# Nanobody swaps against the UPF0102 protein HUU47_08950

The surface covered by this nanobody combines strands and loops of the Bacteroidota UPF0102 protein HUU47_08950, with aromatic and aliphatic side chains interspersed among acidic ones. All structures and effects on binding described here come from computational prediction, not from experiment.

Target sequence: MTEKSITGKKGEEAAVEYLIKKGYQIISTNKRFGKAEIDIIAKKDTEIVFVEVKTRTSDFFGFPEEFVTDKKIEMMSKAAEQFIEQNSSFTEIRFDIISVIFKNDKYQITHIEDAFTP

Starting nanobody (VHH): QVQLQQSGGGLVQAGGSLRLSCAASGRTFDIAVVGWFRQAPGKEREFVGGIILLLNKITYADSVRGRFTISRDDAKATVYLQMNSLKPEDTAVYYCATSNRASGLESEGPYIIWGQGTQVTVSS

Predicted starting complex, target first:
Amino acid sequence: MTEKSITGKKGEEAAVEYLIKKGYQIISTNKRFGKAEIDIIAKKDTEIVFVEVKTRTSDFFGFPEEFVTDKKIEMMSKAAEQFIEQNSSFTEIRFDIISVIFKNDKYQITHIEDAFTP
Amino acid sequence: QVQLQQSGGGLVQAGGSLRLSCAASGRTFDIAVVGWFRQAPGKEREFVGGIILLLNKITYADSVRGRFTISRDDAKATVYLQMNSLKPEDTAVYYCATSNRASGLESEGPYIIWGQGTQVTVSS
């Protein structure tokens, strides 16, 4: 595995731990819908939450290569539609971003709720 | 904890330009959205424009679209509001604010940390 791939996996694990501590139920991780992949699908109350995890390289606002692109948003939206078609028991969906940076031997996390709408 | 320091502003003639700065300090990693608001005398505070940092998505109020531009300097953790073609009705105290939520960008409610405010006065 590359250093980037290993760092991204640890970042996703940190995001899962964060969500569990915040009362979310983890439905799945790294769920594939065709070529699209959702990093985390979680549930809290009546909402299903589709989460993109972004590992950041600095504690500033971030660099352009760290942005969530329109293409990624579109792919996540299509994947969510397929998930809903397969799982008819919930009423609301939400798209979140979790930013993760490893600093001072700890993961620092920012949770952006309702980051975008389809 | 995040703190916001505003700078810029002042008196300018109609048609002129000003640039406002909103410099963040502290845990700037926690900032998801920076919004600009303004409050004219006797009026309620209104949305001017905002940016969702990780999406690099900028939204403007209709009253300023085409005249105002939001930009960022990520290394300085600073967001700018470039105000061109200023009109007397742009006279207000301008505020920047931060939120960790992207929904409701145009509403004051989600914004938790506010700058101290900067007076902009546009003379005829």

Residues are numbered sequentially along each chain, without an antibody numbering scheme. At the outset, CDR1 and CDR2 lie against target strand residues such as Ile97, Ile101 and Ile112 and the loop carrying Phe61, Phe67 and Val68, while CDR3 runs along the target's Glu113 to Ala115. Each trial is compared with the parent sequence, meaning the best design up to that point.

## Trial 1: F29H

Variant F29H has a predicted target affinity similar to that of the parent sequence. In CDR1, Phe29 rests against a broad patch of the target, including Arg56, Asp59, Val100, Ile101 and Gln108. The smaller, more polar histidine retains Asp59, Ile101 and Gln108 and adds a hydrogen bond to Gln108, which may offset the lost packing. The swap is not kept.

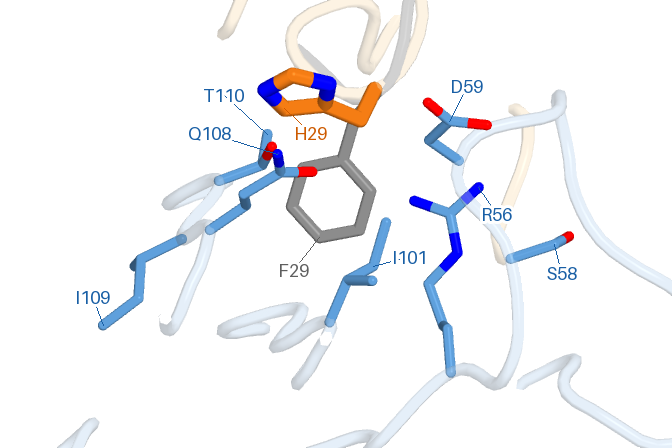
The F29H site with target Arg56, Asp59, Ile101 and Gln108; close-ups show the old side chain in gray, the new one in orange and target residues in blue. Dashes in these pictures mark polar contacts in a single prediction; the text counts only contacts that most of the models share.

## Trial 2: A102V

From what the model says, A102V likely has no effect on binding. Valine at this CDR3 position still contacts the target's Ala115, but alanine's backbone hydrogen bond with Glu113 disappears, as does the packing of binder Ile31 and Arg101. The extra bulk brings no apparent benefit, and Ala102 stays.

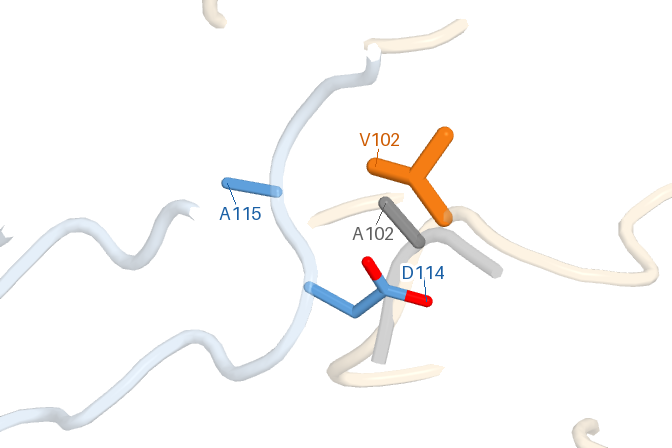
The A102V swap with target Asp114 and Ala115.

## Trial 3: A102H and S103Y

Once A102H and S103Y are made, the predicted interaction with the target is undermined. The parent's small CDR3 residues sit close to the target's Glu113 to Ala115, with Ser103 hydrogen bonded to Asp114. The variant cannot be placed reliably. The rings may crowd this stretch, though neither can be blamed individually, and both are discarded.

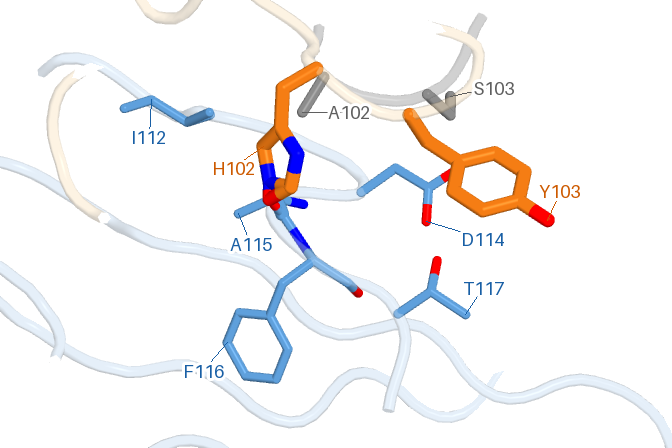
The A102H and S103Y swaps with target Ile112, Asp114, Ala115 and Phe116.

## Trial 4: N56E

Predicted affinity is lower for variant N56E than for the parent sequence. Asn56, in CDR2, lies against the target's Phe67, whereas the glutamate variant has no dependable modelled position. A negative charge may be costly beside this nonpolar ring, although no contacts are available to confirm that. Asn56 is retained.

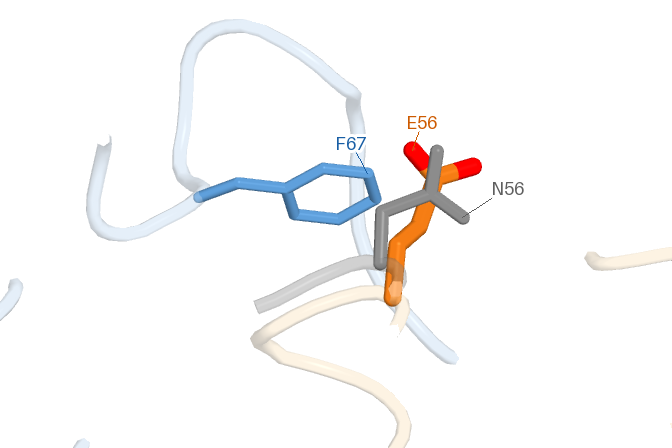
The N56E swap with target Phe67.

## Trial 5: S103T

According to the model, S103T likely leaves binding unchanged. Serine hydrogen bonds to the target's Asp114, while threonine, despite keeping a hydroxyl, only grazes Glu113 and Asp114. The backbone bond from binder Ala102 to Glu113 also goes. These losses do not explain the neutral outcome, and Ser103 stays.

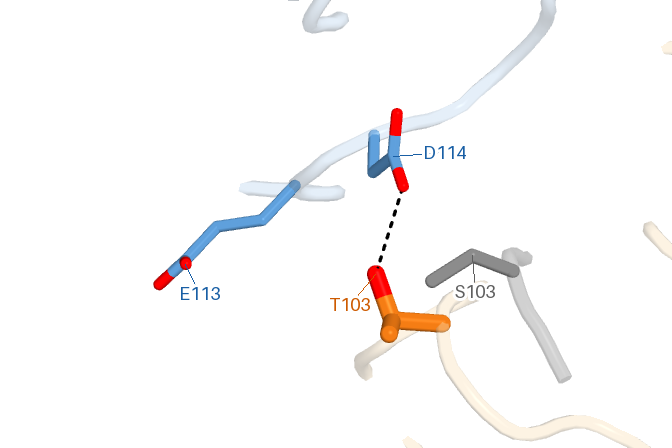
The S103T swap with target Glu113 and Asp114.

## Trial 6: L54T and N100Q

With L54T and N100Q in place, the predicted interaction is preserved as in the parent sequence. In CDR2, Thr54 exchanges leucine's contact with target Arg56 for one with Phe63, keeping Ile112 and the backbone bond with Val68. In CDR3, Gln100 forms a backbone hydrogen bond with target Glu113, which asparagine only brushed. Opposing effects could be hidden within the pair, and neither swap is carried forward.

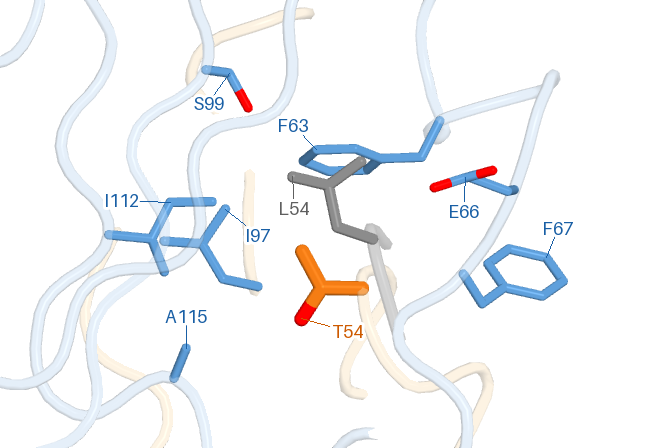
The L54T swap with target Phe63, Phe67, Ile97 and Ile112.

## Trial 7: L53F

Variant L53F is computed to match the parent sequence in affinity. Leucine and phenylalanine at this CDR2 position both lean on the target's Phe61, so the ring finds no new partner. Some contacts lapse elsewhere, including that of binder Ala77 with Phe61. An aliphatic side chain appears sufficient, and Leu53 remains.

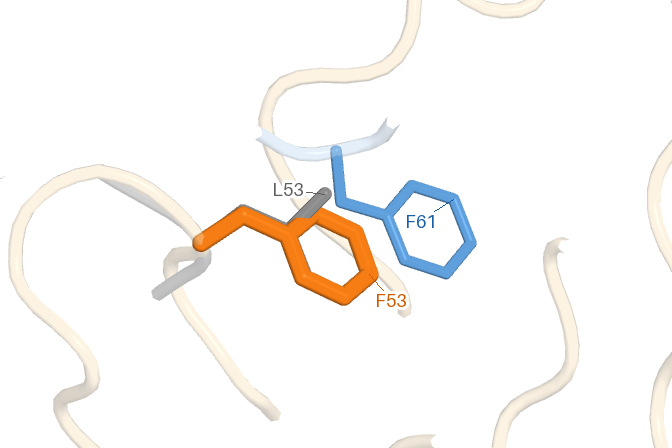
The L53F swap with target Phe61.

## Trial 8: T28A and F29H

The model suggests that T28A with F29H has no effect on binding. Alanine lacks a hydroxyl, so the hydrogen bond from binder Thr28 to the backbone of target Asp59 is lost. His29 now pairs with that backbone through its own and again bonds to Gln108. CDR1 seems able to exchange one polar contact for another, but neither swap is adopted.

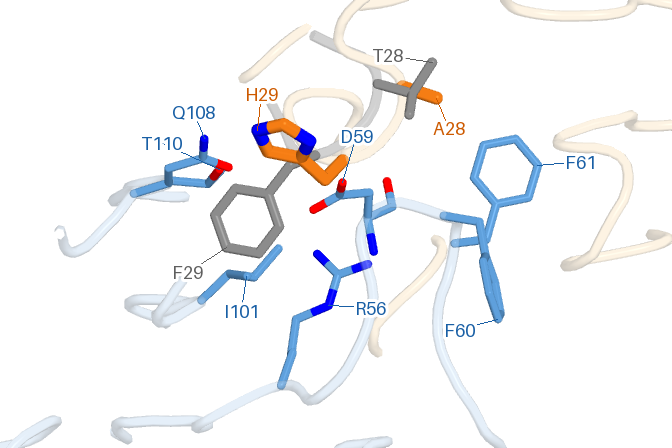
The T28A and F29H swaps with target Asp59, Phe61, Ile101 and Gln108.

## Trial 9: F29Y

After F29Y, the interaction with the target is expected to hold at the parent's level. Tyrosine keeps contact with target Asp59, Ile101 and Gln108, along with the backbone hydrogen bond to Thr110, but leaves the rest of phenylalanine's patch. Its hydroxyl gains no hydrogen bond, and the parent sequence stands.

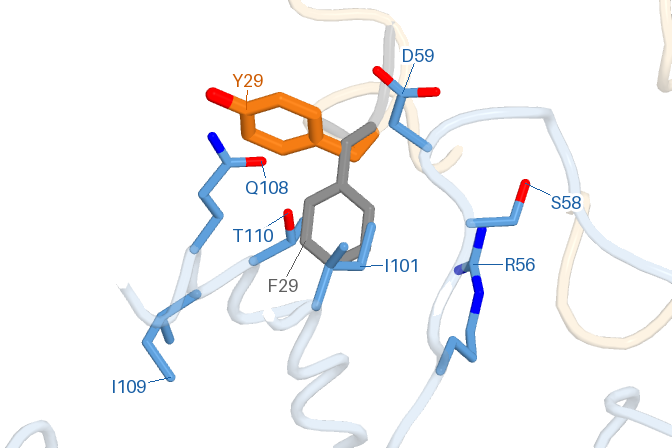
The F29Y swap with target Arg56, Asp59, Ile101, Gln108 and Thr110.

## Trial 10: L54Y

Variant L54Y has a higher predicted affinity than the parent sequence. Leu54 contacts the target's Arg56 and Ile112. Tyrosine keeps Ile112 and the backbone bond with Val68, extends to Ile97 and Ala115, and hydrogen bonds to the Ala115 backbone.

A ring with a polar tip plausibly suits this site because it covers nonpolar side chains while reaching a main-chain partner. The gain comes even though binder Arg101 loses its salt bridge with Glu113 and Phe29 its bond to Thr110. L54Y enters the parent sequence.

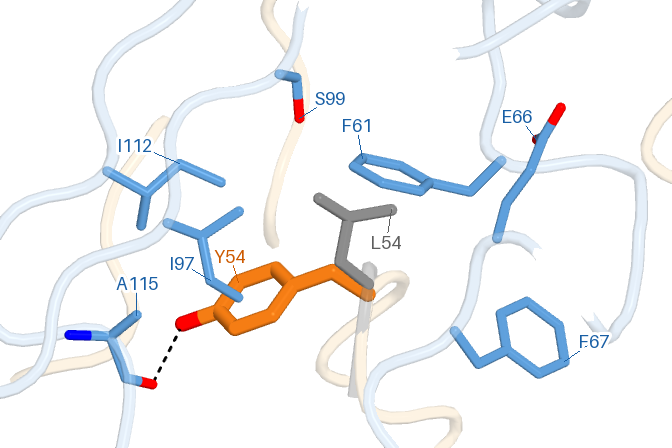
The L54Y swap with target Phe67, Ile97, Ile112 and Ala115.

## Trial 11: F29Y

From the model's estimate, F29Y likely makes no difference to binding in the Tyr54 parent. Tyr29 hydrogen bonds to target Gln108 but gives up phenylalanine's packing with Arg56, Ser99 and Thr110. The exchange appears roughly even, and Phe29 stays.

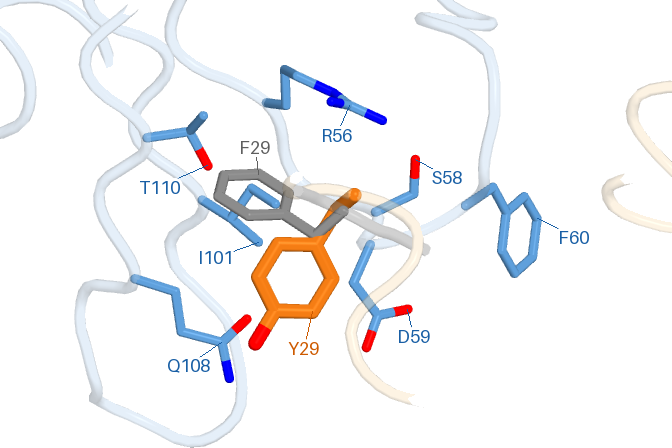
The F29Y swap with target Arg56, Asp59, Ile101 and Gln108.

## Trial 12: F29G

Once F29G is made, the modelled interaction is preserved. Removing the ring removes its packing, but the glycine backbone hydrogen bonds to target Arg56 and to the backbone of Asp59. Added flexibility may let CDR1 compensate, suggesting that the ring is dispensable in this parent. The swap is not kept.

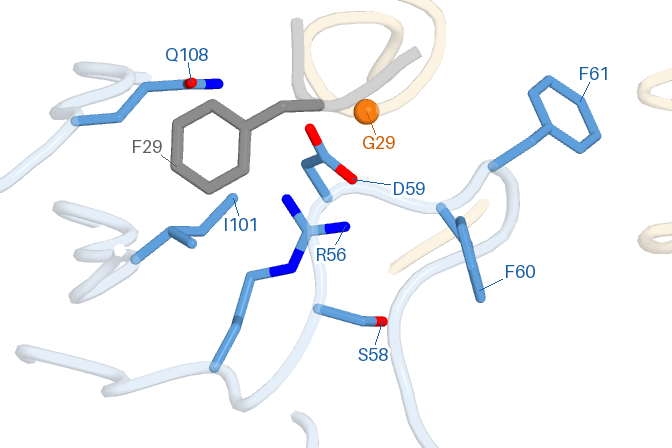
The F29G swap with target Arg56, Asp59, Phe61 and Ile101.

## Trial 13: N56A and L105I

The variant carrying N56A and L105I exceeds the parent sequence in predicted affinity. Ala56 gives up asparagine's contact with target Phe67, and neither leucine nor isoleucine at CDR3 position 105 touches the target consistently.

The new contacts arise elsewhere: binder Asn100 forms a backbone bond with Glu113, and Arg101 settles against that residue, although near the like-charged target Arg94. An indirect effect on loop placement is possible, but neither swap can be credited alone. Both are carried forward.

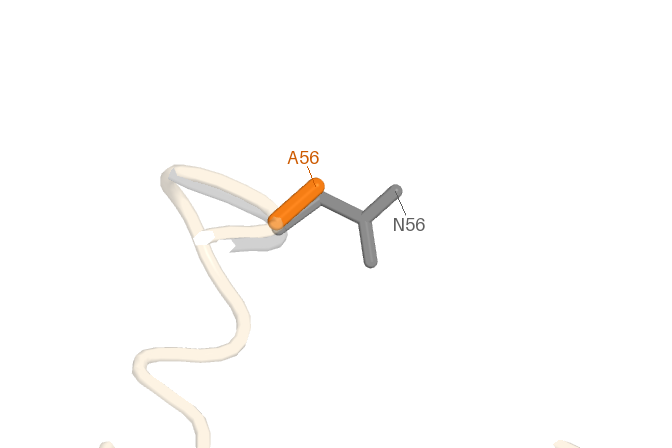
The N56A swap, with the old binder laid onto the new pose and no target residue close enough to be drawn.

## Trial 14: Y54L and N100T

The model indicates that Y54L with N100T likely diminishes binding by a large margin. Leucine has a backbone bond with target Val68 but lacks tyrosine's packing with Phe63, Ile97, Ile112 and Ala115 and its hydrogen bond to Ala115. Thr100 loses the backbone bond with Glu113, and binder Arg101 its salt bridge with Asp114. Trial 10 suggests that removing tyrosine contributes, though threonine may add to the cost. Both swaps are rejected.

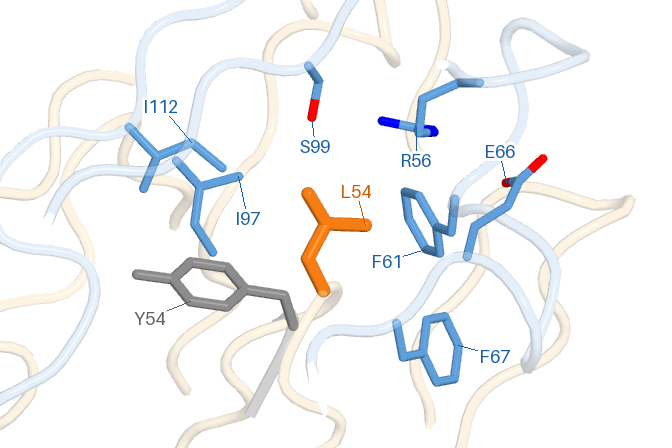
The Y54L swap with target Phe61, Phe67, Ile97 and Ile112.

## Trial 15: F29H

When F29H is made in this parent, the predicted interaction weakens. Phe29 contacts target Asp59, Ile101 and Gln108. Histidine loses Gln108 and forms none of the hydrogen bonds it made in trials 1 and 8. That lack of compensation may explain why a previously neutral swap now carries a cost. Phe29 is retained.

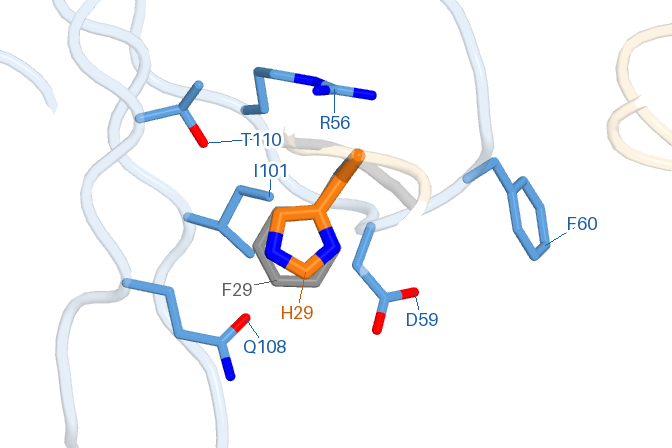
The F29H swap with target Asp59, Ile101, Gln108 and Thr110.

## Trial 16: R101Q

Variant R101Q falls below the parent sequence in predicted affinity. Arg101, in CDR3, forms salt bridges with target Glu113 and Asp114, whereas neutral glutamine makes no lasting contact. Binder Asn100, Ala102 and Ser103 also lose contacts. Attraction to the acidic pair seems to steady CDR3 and outweigh any repulsion from target Arg94, and Arg101 stays.

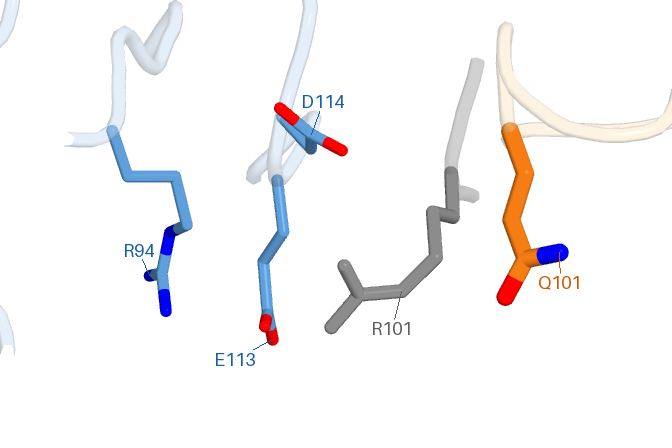
The R101Q swap with target Arg94, Glu113 and Asp114.

## Trial 17: A102G

From what the model says, A102G likely enhances binding. Glycine gives up alanine's packing with target Ala115 but extends the backbone hydrogen bonding from Glu113 to Asp114. Binder Arg101 also no longer lies close to Arg94. Without a side chain, CDR3 can probably follow the target's main chain more closely, an option that valine lacked. The swap is kept.

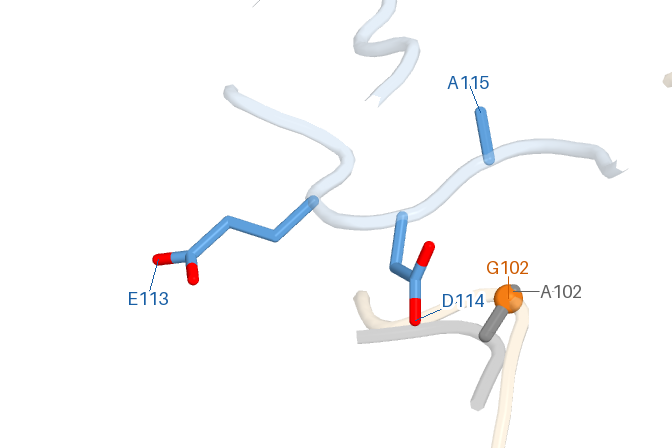
The A102G swap with target Glu113, Asp114 and Ala115.

## The resulting design

The best design carries L54Y, N56A, A102G and L105I. It is predicted to bind far better than the starting nanobody, and its interface is modelled with confidence.

Final sequence: QVQLQQSGGGLVQAGGSLRLSCAASGRTFDIAVVGWFRQAPGKEREFVGGIILYLAKITYADSVRGRFTISRDDAKATVYLQMNSLKPEDTAVYYCATSNRGSGIESEGPYIIWGQGTQVTVSS

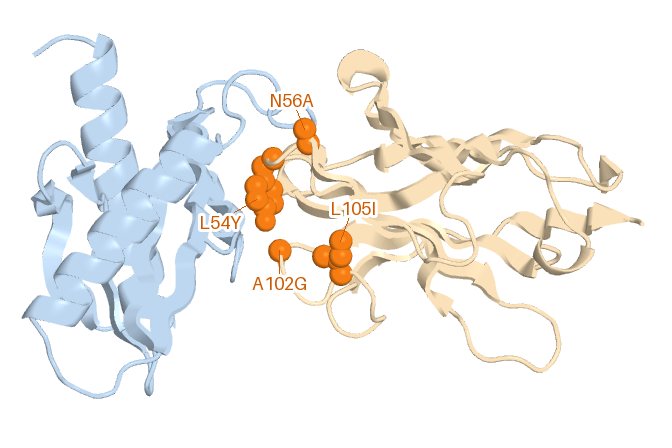
The whole final complex, with the target in pale blue, the binder in pale orange and side chains that differ from the start as orange spheres.

## What this target wants from a binder

The predictions favor tyrosine at binder position 54, with its ring against target Phe63, Ile97, Ile112 and Ala115 and its polar tip available to the Ala115 backbone. Around it, nonpolar side chains suit the exposed loop: binder Ile31 and Leu53 meet Phe61, Leu55 meets Val68, and Ala56 reaches Phe67 in the final model. Phenylalanine remains a sound choice at binder position 29, against Asp59, Ile101 and Gln108, although tolerance there depends on the rest of the design.

Along the target's Glu113 and Asp114, the predictions favor a close-fitting CDR3, with backbone hydrogen bonds from Asn100 and Gly102, a positive charge at 101 and a small polar residue at 103. They disfavor glutamate at binder position 56, bulky rings at 102 and 103 together, and leucine at 54, notably when paired with threonine at 100. Once the other interface swaps are present, they also argue against histidine at 29 and against replacing Arg101 with neutral glutamine.